# Fitting an antibody to the helical face of a MIT domain protein

The target was a MIT domain-containing protein from Saprolegniaceae, a family of water moulds. Its site was a mostly helical surface, with a charged patch beside exposed aromatic side chains.

Target sequence: MNYGEAMTLVETAVAAEERGQYERAAQEYFMAASALQSAVQSESSPKIQQLLVVKAQQVEQWATNLFAWLAEGQPGAPPLRM

Starting antibody Fv: VH: EVQLVESGGGLVQPGGSLRLSCAASGFTFSKHIMNWVRQAPGKGLEWVANILRSENTPYYVDSVRGRFTISRDNAKNSLYLQMNSLRAEDTAVYYCARSGTKYGRGIPFVIEYWGQGTLVTVSS VL: DIQMTQSPSTLSASVGDRVTITCRASQSIANNLAWYQQKPRKAPKLLIYKASNLQSGVPSRFSGSGSGTEFTLTISSLQPDDFATYYCQQYSLFPWTFGGGTKVEIK

The predicted pose of the binder on its target:
Amino acid sequence: MNYGEAMTLVETAVAAEERGQYERAAQEYFMAASALQSAVQSESSPKIQQLLVVKAQQVEQWATNLFAWLAEGQPGAPPLRM
Amino acid sequence: EVQLVESGGGLVQPGGSLRLSCAASGFTFSKHIMNWVRQAPGKGLEWVANILRSENTPYYVDSVRGRFTISRDNAKNSLYLQMNSLRAEDTAVYYCARSGTKYGRGIPFVIEYWGQGTLVTVSS
Amino acid sequence: DIQMTQSPSTLSASVGDRVTITCRASQSIANNLAWYQQKPRKAPKLLIYKASNLQSGVPSRFSGSGSGTEFTLTISSLQPDDFATYYCQQYSLFPWTFGGGTKVEIK
Repeated sequence: MNYGEAMTLVETAVAAEERGQYERAAQEYFMAASALQSAVQSESSPKIQQLLVVKAQQVEQWATNLFAWLAEGQPGAPPLRM
Repeated sequence: EVQLVESGGGLVQPGGSLRLSCAASGFTFSKHIMNWVRQAPGKGLEWVANILRSENTPYYVDSVRGRFTISRDNAKNSLYLQMNSLRAEDTAVYYCARSGTKYGRGIPFVIEYWGQGTLVTVSS
Repeated sequence: DIQMTQSPSTLSASVGDRVTITCRASQSIANNLAWYQQKPRKAPKLLIYKASNLQSGVPSRFSGSGSGTEFTLTISSLQPDDFATYYCQQYSLFPWTFGGGTKVEIK
């Protein structure tokens, strides 16, 4: 899976989150992060590989934050993507 | 302790239908992603479907999509698999399986506990 | 679909041996890999998650390593209770897929 395909999954997850489908969004963020990690294999530039790894970690953190918030019963507002 | 007890397996003809049930106890059923995994006799494991905790958004392996329906009833601590248009290649032991509850250790998707399985035989 | 290839399919070993089982993914799954043990007529049991994390209650002679596309399950000193079939599983992208299994038998 390449970078463009992986970013399409990120956009799908964002859309689900914007519709309030938080558990679906969290699952889709996790898959998107996995796809970004897979895209590193297709990339020959070490600099771009590093950017992909950083983005993948960020998107996985978004999944982690949503799952934690959901597990706690959705206290307050949904976590911000940072 | 944690128990997952499958039922509803049996012998059925090709094209027939069968409904599997899984009764859960010893944990808070509604907090877990649930799965069906199958194993044909003498063969390896195949993930079939999962279902999210609070949103009814199932995922299926391609070979069963359109024929199988996973569902859950959190009030009854039960997981179901409705199997329609059964084929010989659906013959397997079907396991009810629980994923974890906490993210960050792979727990939401990692299958932690398995039932003992129920045998489905699709044969003329 | 992500194909998981396990090797060897069968392995003969003696008590006390160091056993290594390999799992290869058709594309990177980062560290989203689990290992399961299955004994005859029993349900599988989780051993390792996230490639290298030992599940609670699993003996420390079991270890996992690897990331990306290459993963290894190691049993440092094989015990009689360890003769079983072992499966890797990716949980990176749907559909989740298992390797074909590795049967560890008495030499």

All structures and binding effects described here came from computation, not measurement. Numbering is sequential along each chain, with H: and L: marking the antibody's heavy and light chains; target residues have no prefix.

At the start, CDR-H2 met Glu23 and Arg24, CDR-H3 covered Phe30 and Phe67, and CDR-L3 reached Met31 and Ser34. Each step made one or more swaps in the template, the best design so far, which was replaced only when a variant outperformed it.

## The loops around Glu23 and Phe67

Step 1 swapped H:tyrosine 103 to phenylalanine, which was predicted to make binding no different. The tyrosine had rested against Thr64 and Phe67, whereas phenylalanine, lacking the hydroxyl, held no lasting contact. That packing therefore seemed dispensable.

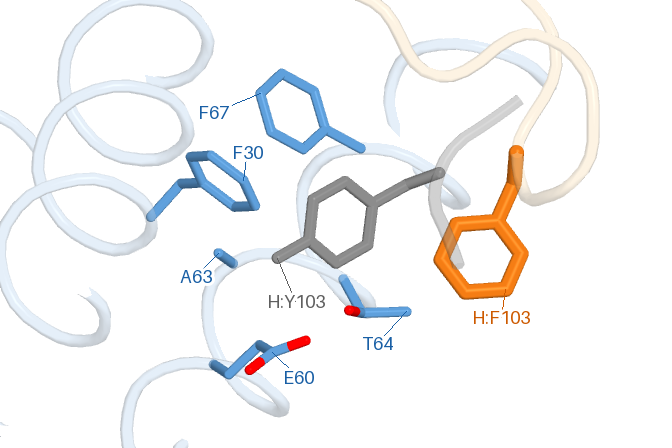
H:tyrosine 103 to phenylalanine, with the old side chain gray, the new one orange, and target residues including Thr64 and Phe67 blue. Each close-up shows one of several predicted models, with close polar atoms joined by dashes; the discussion ignores those that don't recur across predictions.

Step 2 paired H:arginine 53 to glutamine with H:tyrosine 103 to leucine, and predicted affinity was compromised. H:Arg53 had held Glu23 through packing, a backbone hydrogen bond and a salt bridge. The variant could not be placed reliably; losing the positive charge was a plausible cause, though neither swap was tested alone.

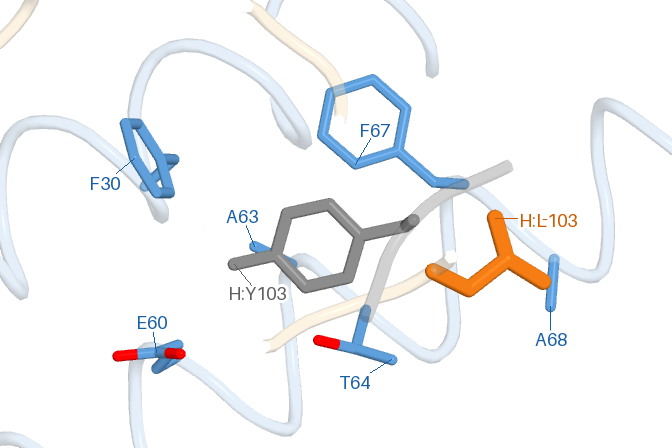
H:tyrosine 103 to leucine, with Thr64, Phe67 and Ala68.

Step 3 combined H:arginine 105 to glycine, H:isoleucine 107 to leucine and L:leucine 93 to glycine, and the modelled variant performed on par with the template. Neither heavy-chain position engaged the target steadily, before or after. L:Gly93 only grazed Ser34 where leucine had leaned on Met31, while L:Asn32 left Phe30 and L:Ser92 lost a hydrogen bond to Ser34, all without evident net cost.

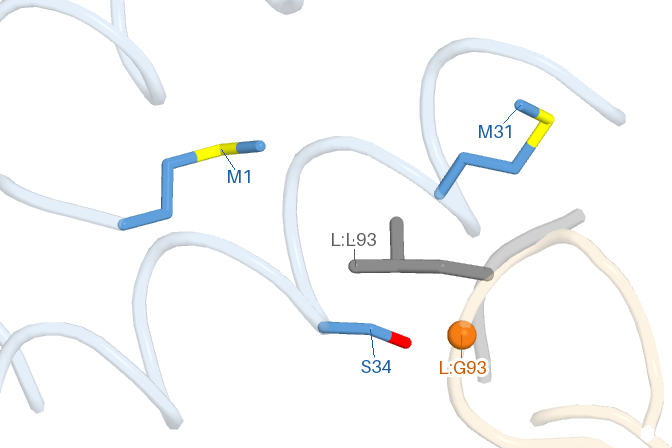
L:leucine 93 to glycine, with Met1, Met31 and Ser34.

In step 4, taking on H:leucine 52 to arginine brought a large predicted loss of binding. Leucine had lain against Glu23, and the variant had no dependable pose. Although arginine might seem a natural partner for glutamate, its long, charged side chain probably fitted this space poorly.

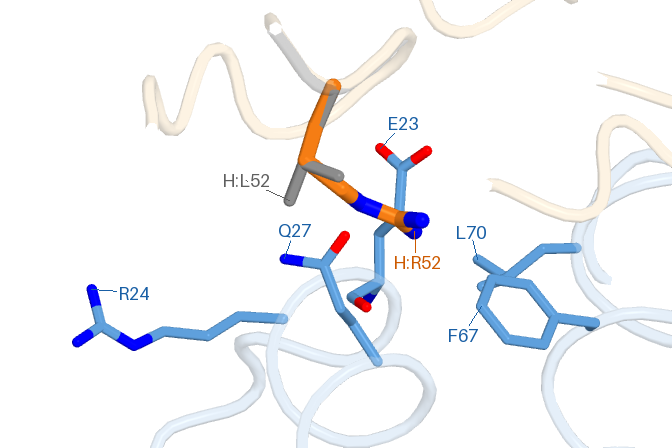
H:leucine 52 to arginine, laid onto the earlier design's pose, with Glu23, Arg24 and Gln27.

For step 5, H:tyrosine 103 to phenylalanine with H:isoleucine 107 to leucine, computed affinity stayed level. The new ring retained Phe67 but not Thr64, and H:Leu107, like the isoleucine, found no steady partner.

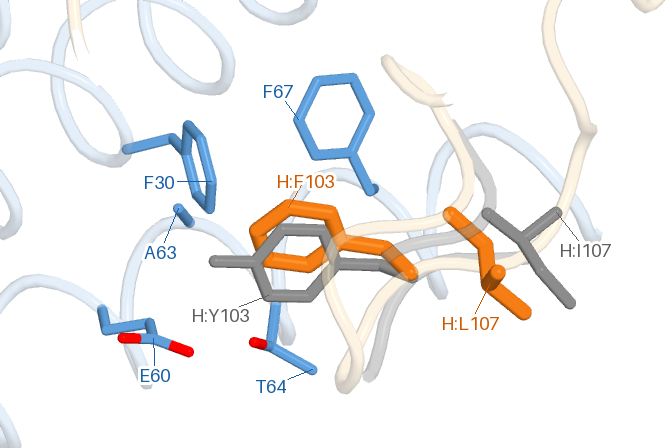
H:tyrosine 103 to phenylalanine and H:isoleucine 107 to leucine, with Phe30, Thr64 and Phe67.

Step 6 set H:leucine 52 to tyrosine plus H:phenylalanine 109 to leucine against the template, and predicted binding was far weaker. H:Phe109 had nestled among Gln27, Phe30 and Phe67, but the variant's placement was uncertain. Extra bulk beside Glu23, lost aromatic packing, or both could have been responsible.

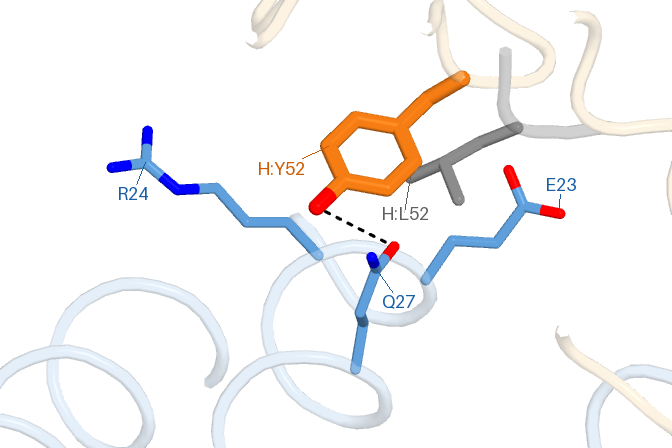
H:leucine 52 to tyrosine, with Glu23, Arg24 and Gln27.

## CDR-H2 and the rim of the site

Step 7 swapped H:threonine 57 to isoleucine and H:glycine 104 to tyrosine, which on this prediction left binding about the same. Isoleucine lay against Arg24 as threonine had, and the added ring found no stable contact. L:Gln27 gained a hydrogen bond to the Met1 backbone and L:Leu93 reached Ala35, without apparent benefit.

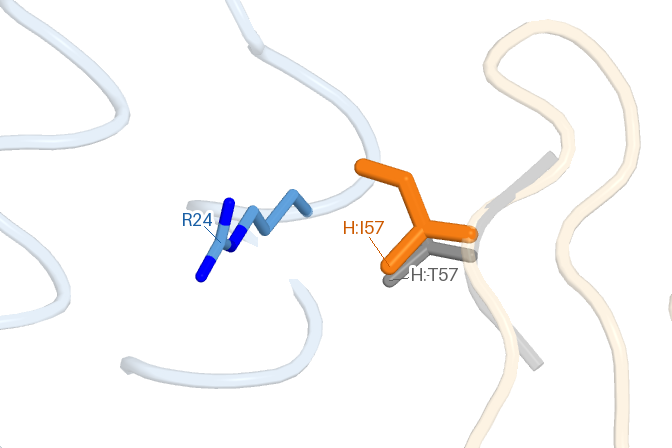
H:threonine 57 to isoleucine, with Arg24.

Step 8 joined H:leucine 52 to glutamate with L:serine 92 to asparagine, and expected affinity was severely compromised. No trustworthy pose emerged. Glutamate may have repelled Glu23, and asparagine may have disrupted the serine's hydrogen bonds to Ser34, but their effects could not be separated.

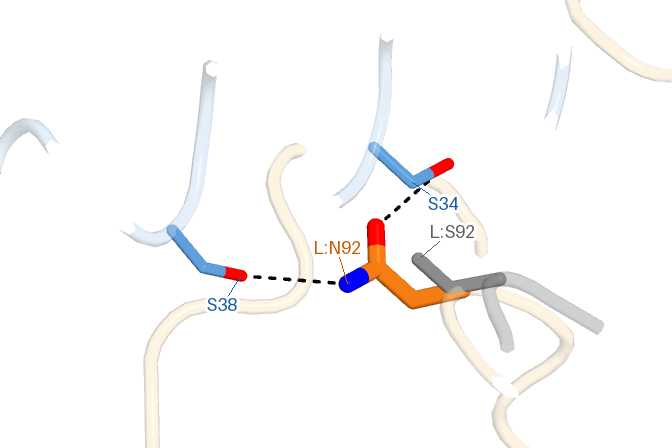
L:serine 92 to asparagine, with Ser34 and Ser38.

The step 9 variant, H:threonine 101 to isoleucine, was predicted to perform much like the template. A glancing contact with Ala71 disappeared. Elsewhere H:Leu52 reached Gln27, while H:Glu55 lost its hold on Gln21 and the Arg24 backbone but escaped the like charge of Glu23, so gains and losses may have cancelled.

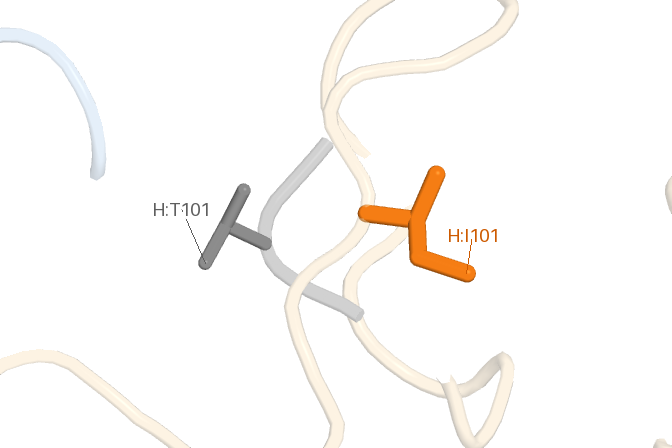
H:threonine 101 to isoleucine, with no target residue near enough to draw.

In step 10, H:leucine 52 to isoleucine resulted in a large loss of modelled binding. The antibody no longer settled convincingly on the target. Because these side chains share size and hydrophobicity but branch differently, the fit against Glu23 appeared to depend on shape.

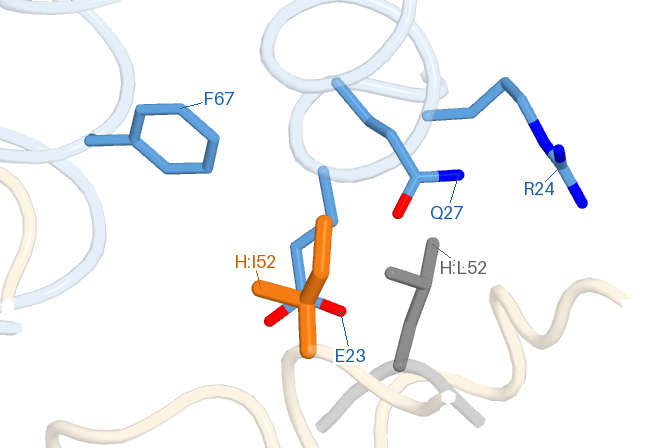
H:leucine 52 to isoleucine, with Glu23, Arg24, Gln27 and Phe67.

For step 11, which combined H:glycine 104 to proline, H:arginine 105 to glycine and H:isoleucine 107 to glutamate, predicted affinity held level. None of these positions had a persistent contact before or after, which probably explained the tolerance. H:Glu55 again lost both its Arg24 hydrogen bond and its closeness to Glu23.

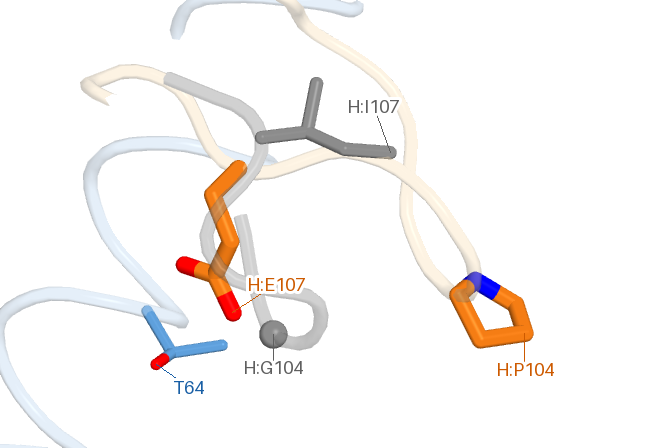
H:isoleucine 107 to glutamate and H:glycine 104 to proline, with Thr64.

## Across the heavy and light chains

Step 12 compared H:tyrosine 103 to phenylalanine plus L:leucine 93 to glycine with the template, and predicted binding was stronger. Both swaps were carried forward. H:Phe103 let go of Thr64 and Phe67, and L:Gly93 traded Met31 for a light touch on Ser34.

The pose shifted, bringing H:Ile33 onto Glu23, H:Tyr59 onto Glu28 and H:Arg105 onto Thr64. H:Glu55 moved away from Glu23 and lost its Arg24 hydrogen bond, and L:Gln27 lost its bond to Ser38. Removing the leucine side chain may have let the antibody reseat, but each swap had already appeared without a gain, so the benefit seemed to depend on the combination.

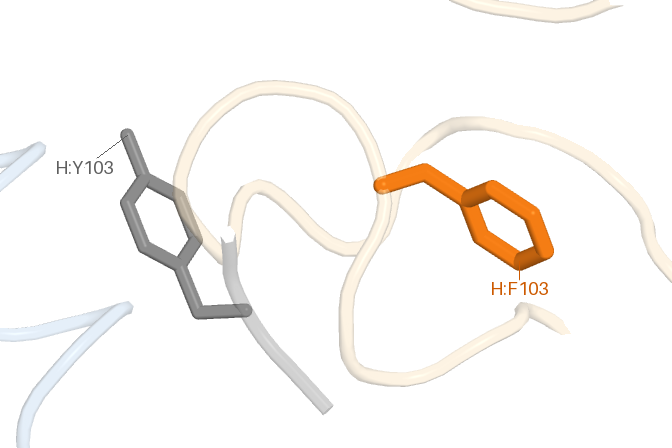
H:tyrosine 103 to phenylalanine, with the old binder laid onto the new pose and no target residue near enough to draw.

Step 13 swapped H:serine 54 to isoleucine, H:serine 99 to leucine and L:alanine 30 to serine, which together were predicted to strengthen binding. All three entered the template. Where serine had merely brushed Glu23, H:Ile54 made a backbone hydrogen bond to it, while H:Arg105 left Thr64. The other swapped positions made no steady contact, so a firmer hold on Glu23 was a plausible explanation, though indirect effects remained possible.

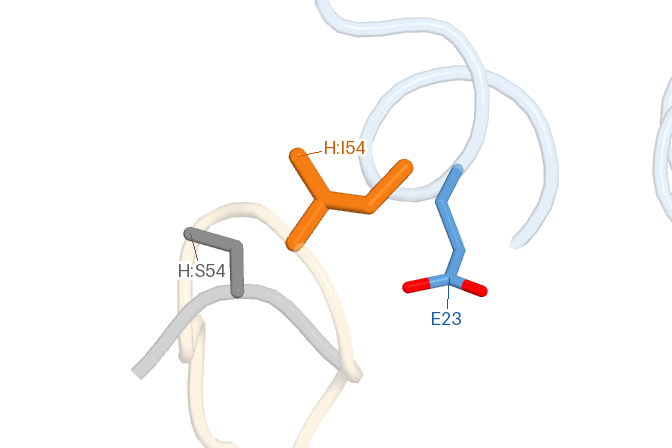
H:serine 54 to isoleucine, with Glu23.

## The aromatic patch and its charged neighbour

With step 14, H:isoleucine 107 to leucine, computed affinity improved, and the variant became the template. By now isoleucine touched Phe30 and Phe67; leucine kept only Phe30, while H:Leu52 gained Gln27. Variants with this swap had been level in steps 3 and 5, suggesting that its shape mattered once the position met the target.

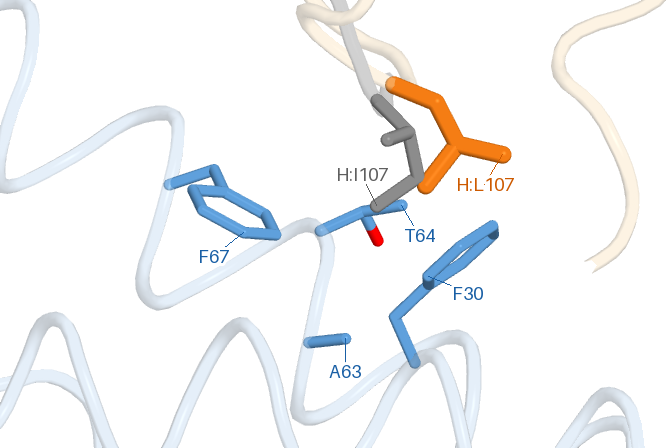
H:isoleucine 107 to leucine, with Phe30, Ala63, Thr64 and Phe67.

The step 15 variant, H:leucine 52 to phenylalanine with H:arginine 53 to glycine, performed far worse than the template in the prediction. Phenylalanine kept Glu23 and Gln27 but exchanged Arg24 for Phe67. Glycine gave up the salt bridge and backbone hydrogen bond, scarcely reaching Glu23, and H:Ile33 lost that residue too. The loosened grip on Glu23 probably contributed.

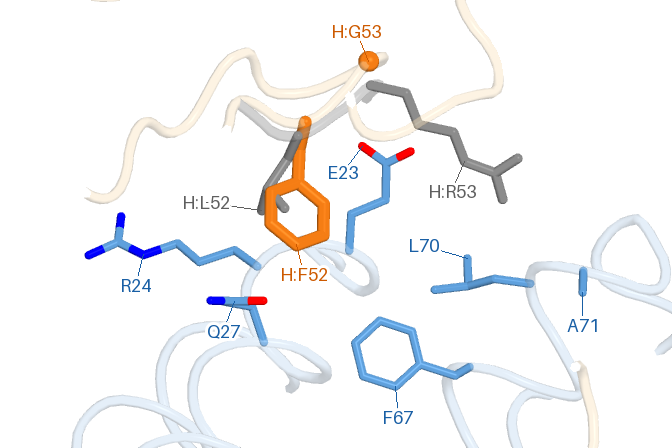
H:leucine 52 to phenylalanine and H:arginine 53 to glycine, with Glu23, Arg24, Gln27 and Phe67.

In step 16, taking on H:threonine 101 to isoleucine and H:proline 108 to isoleucine left expected binding essentially unchanged, and the template stayed. H:Ile101 reached Phe67, where threonine had only skimmed Ala71, but H:Ile108 lost the proline's contact with Phe67. H:Phe103 gained Phe67, Ala68 and Ala71 while H:Leu107 left Phe30, apparently an even trade in hydrophobic packing.

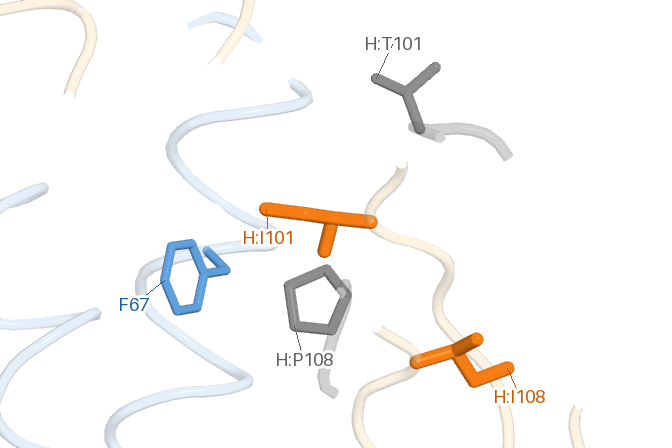
H:threonine 101 to isoleucine and H:proline 108 to isoleucine beside Phe67, with the old binder laid onto the new pose.

## The whole interface

The best design came from step 14 and was predicted to bind far better than the start, with a confidently modelled interface. It carried H:Ile54, H:Leu99, H:Phe103, H:Leu107, L:Ser30 and L:Gly93.

Final antibody Fv: VH: EVQLVESGGGLVQPGGSLRLSCAASGFTFSKHIMNWVRQAPGKGLEWVANILRIENTPYYVDSVRGRFTISRDNAKNSLYLQMNSLRAEDTAVYYCARLGTKFGRGLPFVIEYWGQGTLVTVSS VL: DIQMTQSPSTLSASVGDRVTITCRASQSISNNLAWYQQKPRKAPKLLIYKASNLQSGVPSRFSGSGSGTEFTLTISSLQPDDFATYYCQQYSGFPWTFGGGTKVEIK

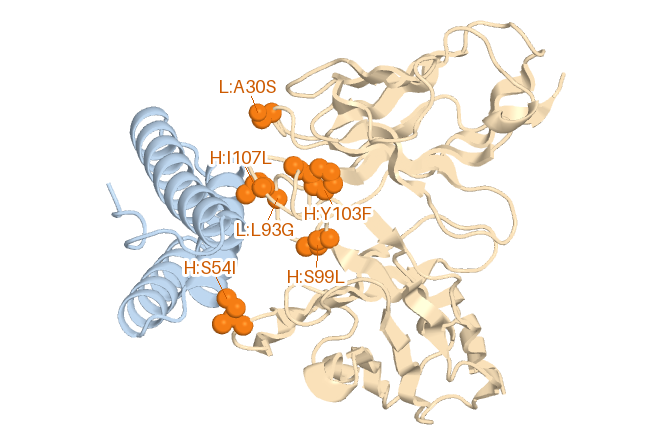
The final complex, with the target pale blue, the binder pale orange and side chains that differ from the start as orange spheres.

The predictions favored a binder that surrounded Glu23, with a positive partner in H:Arg53, backbone hydrogen bonds from H:Arg53 and H:Ile54, and aliphatic packing from H:Ile33, H:Leu52 and H:Ile54. Nearby, H:Tyr59 lay across Gln27, Glu28 and Met31 and hydrogen-bonded to Glu28. Phe30 and Phe67 took hydrophobic cover from H:Leu107, H:Pro108, H:Phe109, L:Phe94 and L:Trp96, while the backbone of L:Phe94 held Ser34.

They also favored the small L:Gly93 alongside H:Phe103, and tolerated varied chemistry where CDR-H3 made little contact. The swaps to avoid were any of those tried at H:Leu52, even isoleucine, and, on the less certain evidence of paired swaps, the removal of H:Arg53 or H:Phe109.